Side-chain recognition between a nanobody and a bacterial thiamine-binding domain protein

An aspartate in a short loop stands out from an otherwise largely helical site on this target, a bacterial thiamine-binding protein domain-containing protein. A series of nanobody variants was ranked against that site. All structures and binding outcomes described here were computed predictions, not measurements.

Target sequence: MKATAELQVIPIGNGVSVREEVTRVVGLLKAHDFLVETHASGTNIEGEMNAILAAVGQVHEVLHREGSVRLVSYLKLETRTDKEPTLAGKALRNDG

Starting nanobody sequence: EVQLVESGGGLVQPGGSLRLSCAASGFDIGYYVMSWVRQAPGKGLEWIGRINIAGKTKYNPSLQSLVTISRDNSKNTLYLQMNSLRAEDTATYYCARGGDGSPEILEYWGQGTTVTVSS

Predicted complex (target, then binder):
């Protein structure tokens, strides 16, 4: 079933900067063919629900393999049966 | 150091088949989008297809019946199987790796391997 989600991955105790880990998370999500939008508090994802859940697990595995010691993730997942959930449907309309 | 080395090119007769290999080092191909691109003499780059980190492939629609992309993560090697080759398939074939944060951007390329299809 189609879902939208917001993922925040927080590396704990692994070094001075988390920018590289955040960049890698975004790249891994994009590499699963999800529609991905990044923002200040996390990353928005649109895709198949079970694929999103599997990708969160893979993000943890890859980051640990690449040297992260401890990771905390927050996932907000939305599914609905009255219409398809899309990131475009959640966005505020801009001029233009 | 990220390196990609293509091999398996050469001279092949029309109607023949060929499997190209791309040996990767300095990274694990299972965690990047990997692509094949070709360039015929005097022509621009032509995207062939890619395999994503879930193992899902996408192909150029004009080529999808003729090519198959696969990988062997234990050998850190990407493959391109080509069948029913024609003279217009004569080209240099490149493998490429997507970027860490932007997998749609092909950031690392091999040197290429040349395939010549001629009788």
């Amino acid at each position: 079933m189609k879902a939208t989600a917001e993922l925040q991955v927080i590396p704990i105790g692994n070094g001075v900067s988390v920018r590289e880990e955040v960049t890698r998370v975004v790249g891994l999500l994009k590499a699963h063919d999800f529609l991905v939008e990044t923002h200040a508090s996390g990353t928005n994802i649109e895709g198949e629900m079970n694929a999103i859940l599997a990708a969160v697990g893979q993000v943890h595995e890859v980051l640990h393999r690449e040297g992260s010691v401890r990771l905390v993730s927050y996932l907000k997942l939305e599914t609905r049966t009255d219409k398809e959930p899309t990131l475009a449907g959640k966005a505020l309309r801009n001029d233009g | 150091e990220v390196q990609l080395v293509e091999s398996g090119g050469g001279l092949v007769q029309p109607g023949g088949s060929l499997r190209l290999s791309c040996a990767a080092s300095g990274f694990d191909i299972g965690y990047y989008v990997m692509s094949w691109v070709r360039q015929a003499p005097g022509k621009g780059l032509e995207w062939i297809g890619r395999i994503n980190i879930a193992g899902k492939t996408k192909y150029n629609p004009s080529l999808q019946s003729l090519v198959t992309i696969s990988r062997d993560n234990s050998k850190n090697t990407l493959y391109l199987q080509m069948n029913s080759l024609r003279a217009e398939d004569t080209a240099t074939y490149y493998c490429a790796r997507g970027g860490d944060g932007s997998p749609e951007i092909l950031e690392y390329w091999g040197q290429g391997t040349t395939v010549t299809v001629s009788s």

Numbering is sequential along each chain and follows no antibody scheme. At the start, the loop aspartate, target D33, met R50 and N52 of the nanobody's CDR2, while neighbouring I53 rested on target L28, A31 and H32. In CDR1, D28 paired with target R65, Y31 lay against target V62 and R65, Y32 against target R24, and V33 against target A31. P103 of CDR3 covered target K30 and A31. Each variant was made from, and compared with, the best design so far, called the reference. All substitutions were in the nanobody.

1. K56S, in CDR2, ranked higher than the starting design and became the reference. The lysine had only grazed target D33, whereas serine formed a hydrogen bond with it. Nanobody Y31 also gained a hydrogen bond to target R65, and nanobody N52 settled against target A31. A short, well-placed hydroxyl apparently served the carboxylate better than a positive charge on a long, flexible chain.

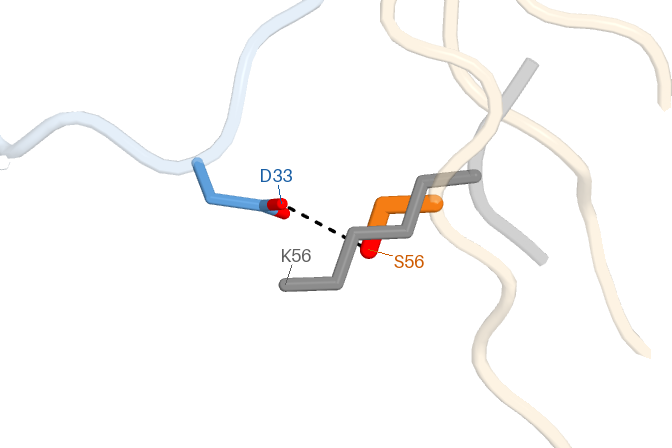
K56S beside target D33, with the old side chain in gray, the new one in orange and the target residue in blue. Here and below, any dashes link polar atoms that lie close in one sampled model; the text follows the consensus of the predictions, so the two can differ.

2. Y31D+Y32H+N52F ranked lower. In CDR1, D31 formed a salt bridge with target R65 but approached the like charge of target E66, and the new histidine hydrogen-bonded to target R24 where tyrosine had packed. In CDR2, F52 lay on target A31 and H32. Target D33 lost its bonds to nanobody positions 50, 52 and 56, gaining a salt bridge from nanobody K58 instead. That disruption was a plausible cause, although no substitution was isolated.

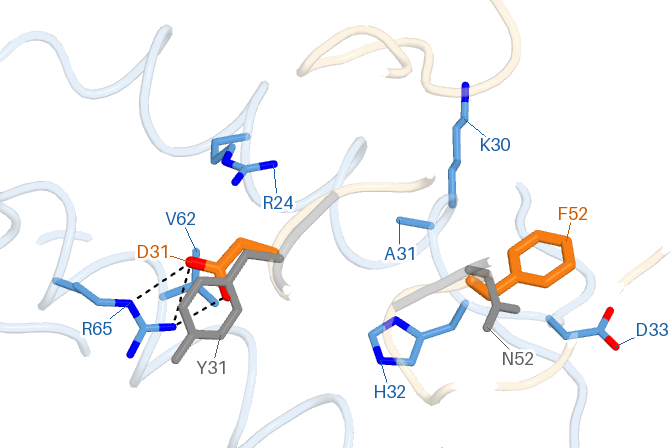
Y31D and N52F with target R24, A31, H32, D33, V62 and R65.

3. With S56K+D100P+P103V, the design ranked far lower. In the reference, S56 had bonded to target D33, D100 had skimmed the target helix between T23 and L28, and P103 had rested on target K30 and A31. The variant could not be placed reliably on the target, so its contacts were unknown. Undoing the favourable serine substitution probably contributed.

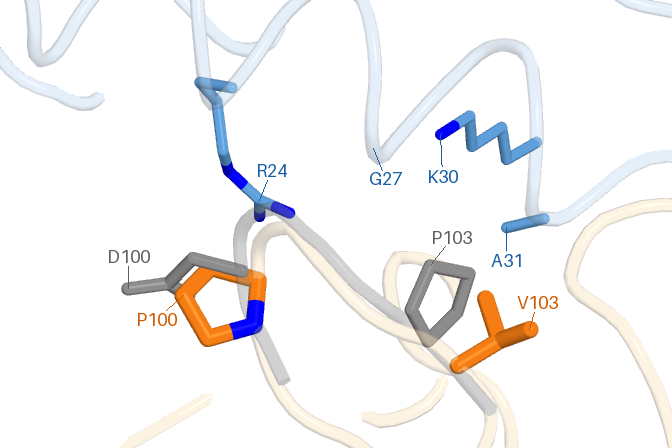
D100P and P103V with target R24, G27, K30 and A31.

4. The CDR3 pair alone, D100P+P103V, ranked lower than the reference. Again no dependable binding arrangement emerged. The smaller drop with S56 retained supported the value of that serine. The remaining penalty could have come from stiffening the loop at position 100, from removing the proline that lay on target K30 and A31, or from the combination.

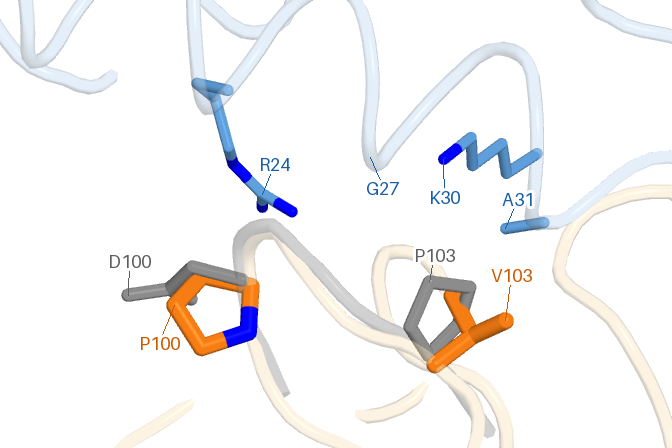
P103V and D100P shown against target R24, G27, K30 and A31.

5. N52M+S56K+D100Q ranked lower. It replaced the CDR2 residues that had donated hydrogen bonds to target D33, together with the lightly engaged D100 of CDR3. Methionine has no side-chain donor, so poorer recognition of the target aspartate was a reasonable inference, but the modelled complex was too uncertain to confirm it.

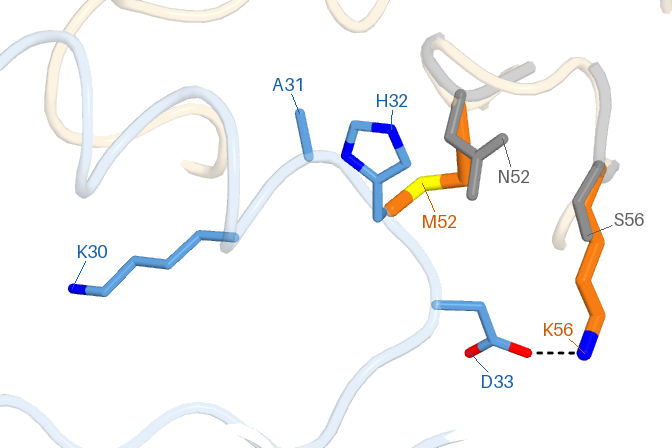
N52M and S56K with target K30, A31, H32 and D33.

6. The single CDR1 substitution Y32L lowered the ranking. Tyrosine had lain against target R24, while the leucine variant had no well-defined position on the target. An aromatic ring offers arginine a broad, flat face, which a branched aliphatic side chain probably could not reproduce.

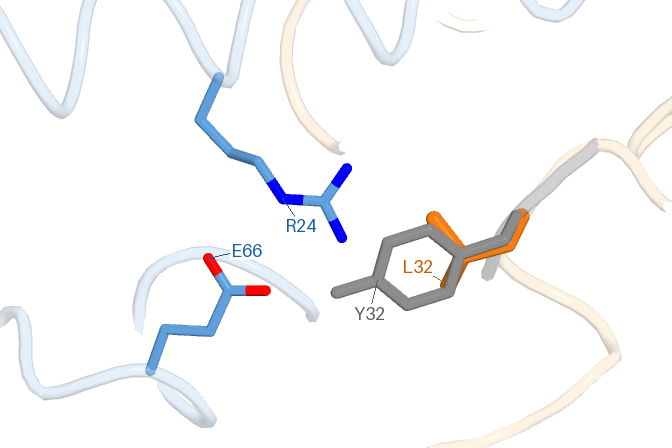
Y32L with target R24 and E66.

7. D28Q left the ranking essentially unchanged and was not carried forward. The CDR1 aspartate had formed a salt bridge with target R65, which glutamine merely brushed. The bridge between nanobody R50 and target D33 disappeared as well. These ion pairs seemed to contribute little, as often happens where water competes effectively for charged groups.

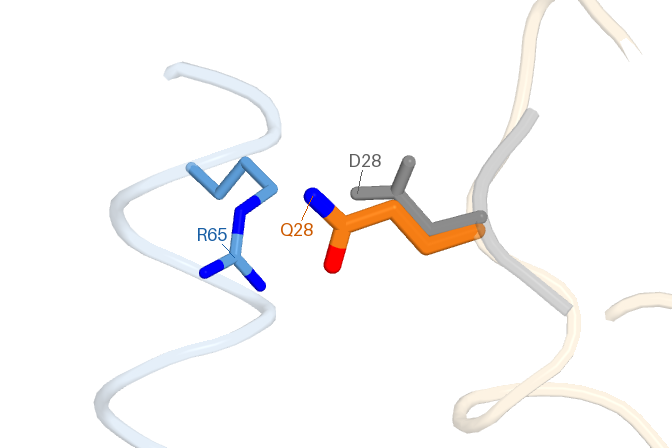
D28Q beside target R65.

8. R50S+D100P ranked higher, and both substitutions entered the reference. S50 gave up the salt bridge to target D33 and made no lasting contact. P100 packed against target R24 and hydrogen-bonded to it through the backbone, where aspartate had hardly engaged the helix. Proline may have held CDR3 in a suitable shape, although its effect could not be separated from that of R50S. Its acceptance here cast suspicion on P103V in variant 4.

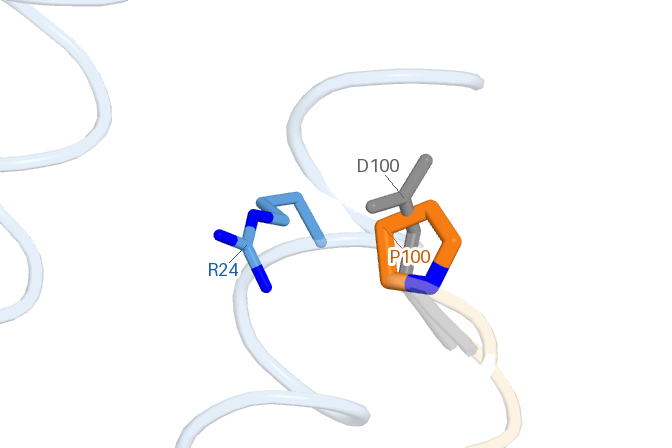
D100P beside target R24.

9. On its own, Y31D ranked higher and gave the next reference. Tyrosine had by now been lying against target Q58 and V62. Aspartate kept the V62 contact and a backbone hydrogen bond to target R24, and added a salt bridge with target R65, while nanobody I53 reached target Q58. These gains apparently outweighed the nearby negative charge of target E66. The result suggested that the other substitutions, or the different background, had held variant 2 back.

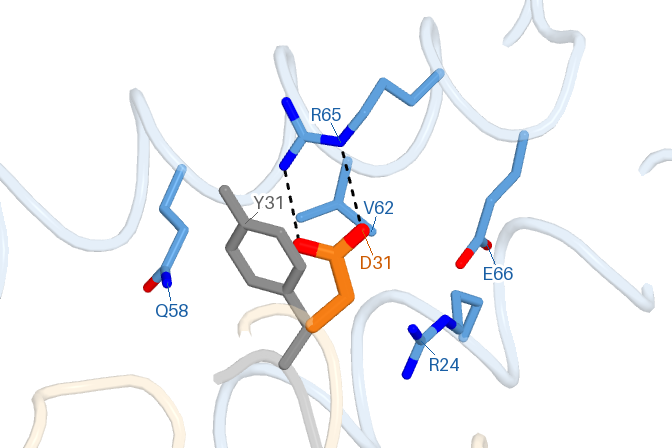
Y31D with target R24, Q58, V62, R65 and E66.

10. A far lower ranking followed Y32F+P100L+P103E. The variant lacked the tyrosine hydroxyl that had bonded to target E66, the proline on target R24 and the proline on target K30 and A31. No trustworthy complex was obtained. Losing both prolines may have loosened CDR3, but the effects of the three substitutions could not be told apart.

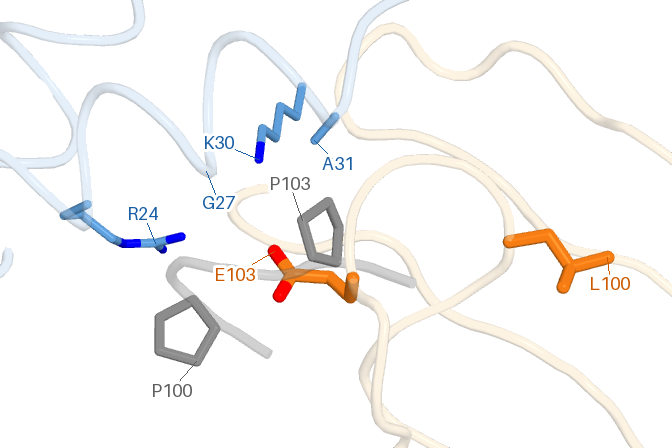
P100L and P103E, with the variant laid onto the earlier design's pose, beside target R24, G27, K30 and A31.

11. G101N, in CDR3, ranked lower. Glycine had made only glancing contact with target T23, G27 and K30, and asparagine added packing against T23, so the contacts did not explain the result. The loop may have needed a backbone conformation, or a close approach to the helix, that came more easily without a side chain.

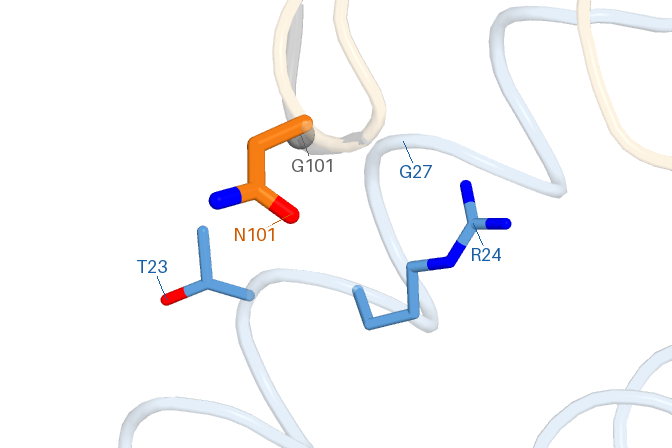
G101N with target T23, R24 and G27.

12. Three adjacent CDR1 substitutions, D31R+Y32I+V33L, ranked far lower. The nanobody's placement became uncertain, leaving only the old contacts as a guide. Arginine reversed a charge that had paired with target R65, isoleucine removed the ring from target R24, and leucine enlarged the residue resting on target A31. Any of these could have mattered, and the loss of the ring recalled Y32L.

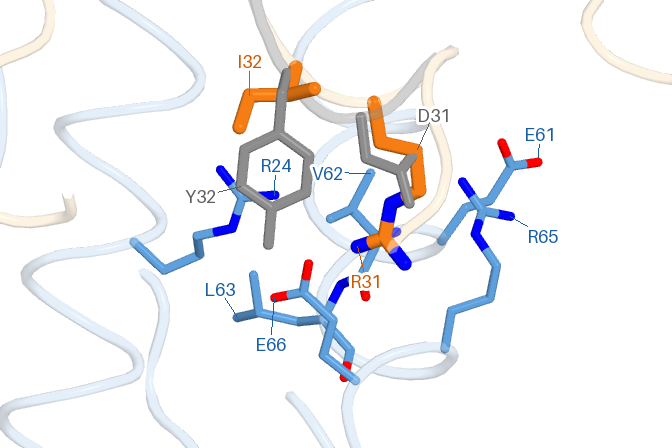
D31R and Y32I, with the variant laid onto the earlier design's pose, beside target R24, V62, R65 and E66.

13. S56P ranked far lower than the reference. Proline still touched target D33 but could not replace the serine's hydrogen bond. Nanobody N52 also lost its bond to that aspartate, and nanobody P103 parted from target A31. Simple contact with the carboxylate seemed a poor substitute for hydrogen bonding, and the ring may also have distorted CDR2.

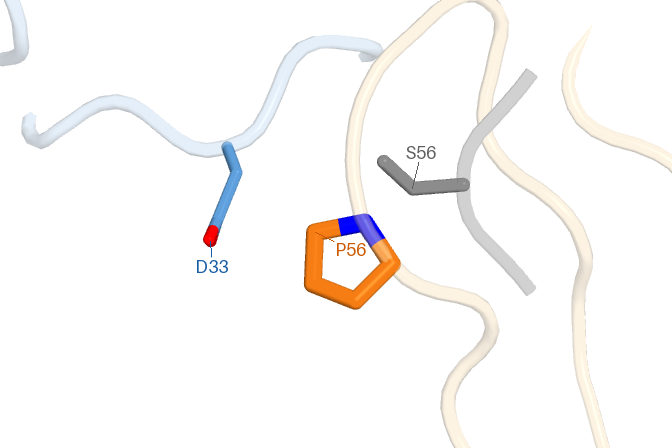
S56P beside target D33.

14. Combining D31I+G101L produced a far lower ranking. I31 kept the contact with target V62 but lost the salt bridge to target R65 and the backbone bond to target R24. L101 packed against target T23, and nanobody Y32 came away from target R24. As with G101N, a side chain at position 101 accompanied a decline, here perhaps by disturbing the fit around R24, although D31I could have shared the responsibility.

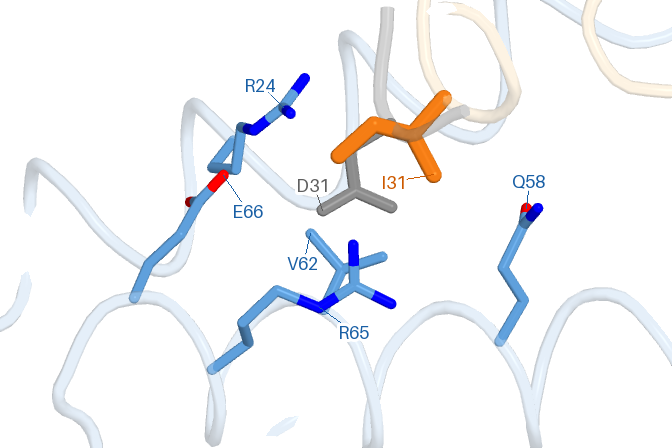
D31I with target R24, Q58, V62, R65 and E66.

15. The S56D variant ranked lower. A hydroxyl that had bonded to target D33 gave way to a carboxylate close to it, and the hydrogen bond from nanobody N52 was lost too. Charge repulsion was the likely cause. Taken with lysine and proline, the result suggested that position 56 called for a small, neutral donor.

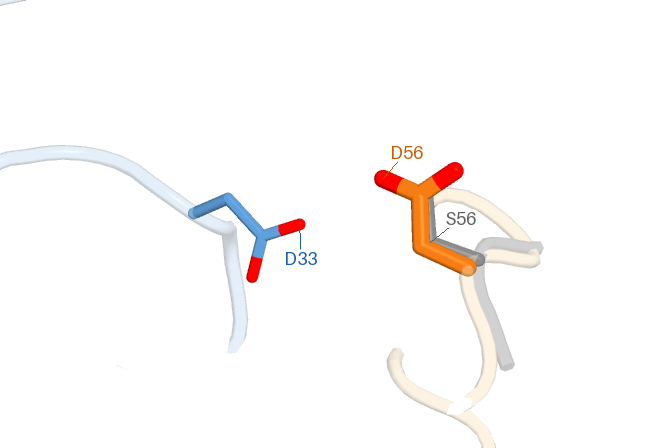
S56D beside target D33.

16. D31I+Y32F+A54P ranked higher and became the reference. I31 kept its contact with target V62 and its backbone bond to target R24, shedding both the bridge to target R65 and the repulsion from target E66. F32 stayed on target R24 without the hydroxyl bond to E66. In CDR2, P54 packed against target H32, which alanine had scarcely reached. Nanobody I53 left target L28, and nanobody P103 left target A31. New packing, a stiffer CDR2 and relief of repulsion were all possible explanations, none tested separately.

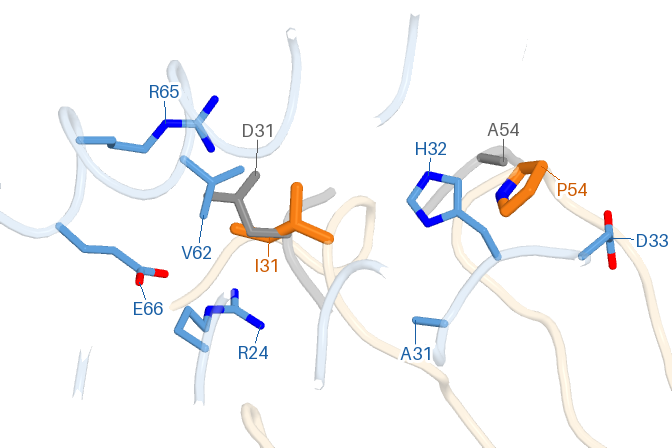
D31I and A54P with target R24, A31, H32, D33, V62, R65 and E66.

17. With I31E+I53F, the ranking fell far lower. Glutamate formed a salt bridge with target R65 but sat near target E66 and lost the backbone bond to target R24, while nanobody D28 lost its own bridge to R65. F53 retained the isoleucine's contacts with target A31 and H32 and added target Q58. The longer acid or the bulkier ring may have displaced CDR1, at a cost the added contacts did not repay.

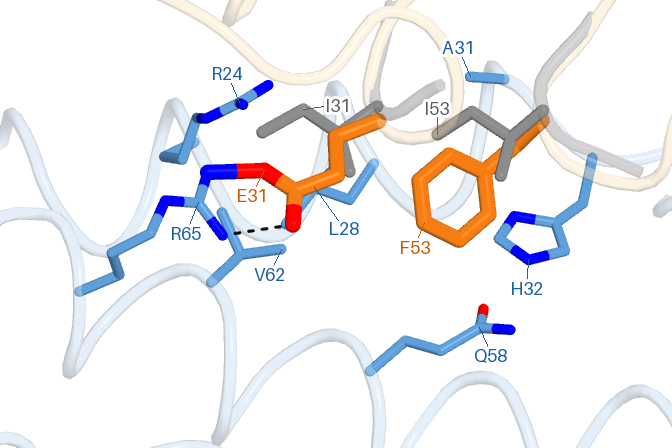
I53F and I31E with target R24, L28, A31, H32, Q58, V62 and R65.

18. I31Y+N52D ranked far lower. No reliable interface was available for inspection. In the reference, I31 had rested on target V62, and N52 had donated a hydrogen bond to target D33. Because earlier references had accommodated Y31, the likelier culprit was N52D, which turned that donor into a like charge, though this remained an inference.

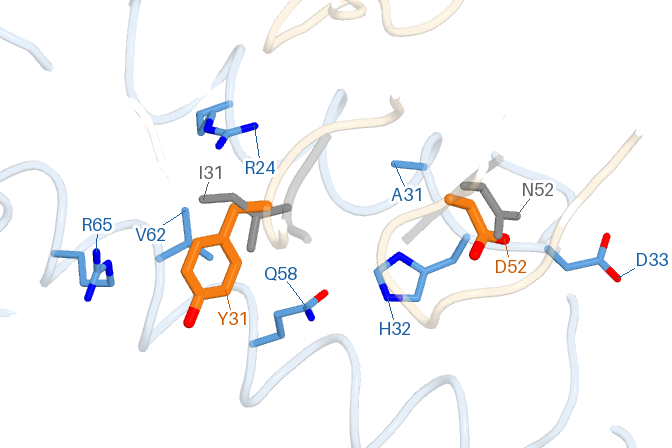
I31Y and N52D with target R24, A31, H32, D33, Q58, V62 and R65.

19. I31Y+P103N ranked lower. Tyrosine kept the backbone bond to target R24 and spread across target Q58, V62 and R65. N103 exchanged the proline's contact with target K30 for packing on target A31 and a hydrogen bond to the backbone of target G27. Meanwhile nanobody P100 lost its hold on target R24, and nanobody D28 its bridge to target R65. The local gains seemed to come at the expense of the wider fit.

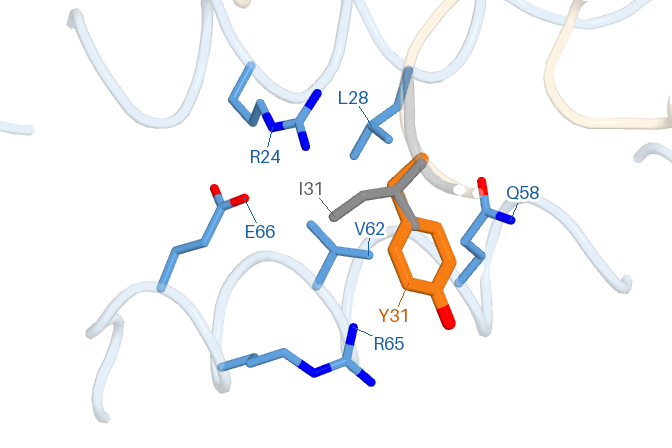
I31Y with target R24, L28, Q58, V62, R65 and E66.

The best design overall was variant 16, which carried Y31I+Y32F+R50S+A54P+K56S+D100P relative to the start. It ranked far higher than the starting nanobody, and its interface was predicted with confidence.

Final nanobody sequence: EVQLVESGGGLVQPGGSLRLSCAASGFDIGIFVMSWVRQAPGKGLEWIGSINIPGSTKYNPSLQSLVTISRDNSKNTLYLQMNSLRAEDTATYYCARGGPGSPEILEYWGQGTTVTVSS

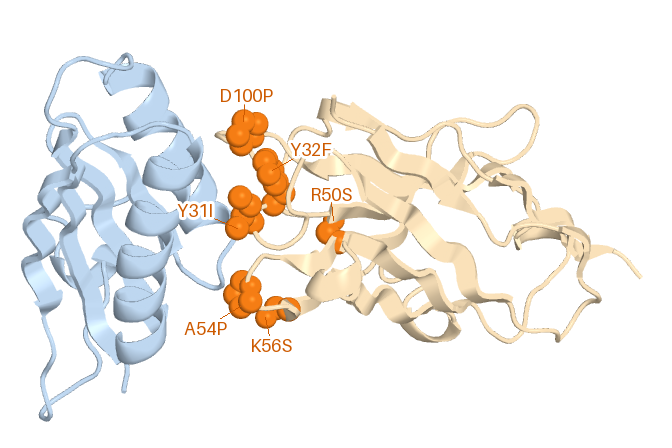
The whole final complex, with the target in pale blue, the nanobody in pale orange and the side chains that differ from the start as orange spheres.

At the target loop, the predictions favoured short, neutral hydrogen-bond donors, nanobody N52 and S56, around target D33. Compact nonpolar residues surrounded them: nanobody V33, I53 and P54 covered target A31 and H32, with I53 also bonding to A31 backbone to backbone.

On the helices, they favoured enclosing target R24 with an aromatic ring at nanobody position 32, a proline at 100 and backbone hydrogen bonds from positions 31 and 100. Position 31 also rested on target V62. Aspartate outranked tyrosine there, and isoleucine served in the company of F32 and P54. The rest of the CDR3 contact fared best with G101 and with P103 against target K30. The salt bridges from nanobody D28 and R50 appeared dispensable.

The predictions disfavoured an acid, lysine or proline at nanobody position 56, an aliphatic residue at 32 and the larger residues tried at 101. Every variant that replaced N52, I53 or P103 also ranked lower, though always alongside other substitutions. Overall, they favoured preserving the hydrogen bonds to target D33 and the fit around target R24 over adding charge or bulk.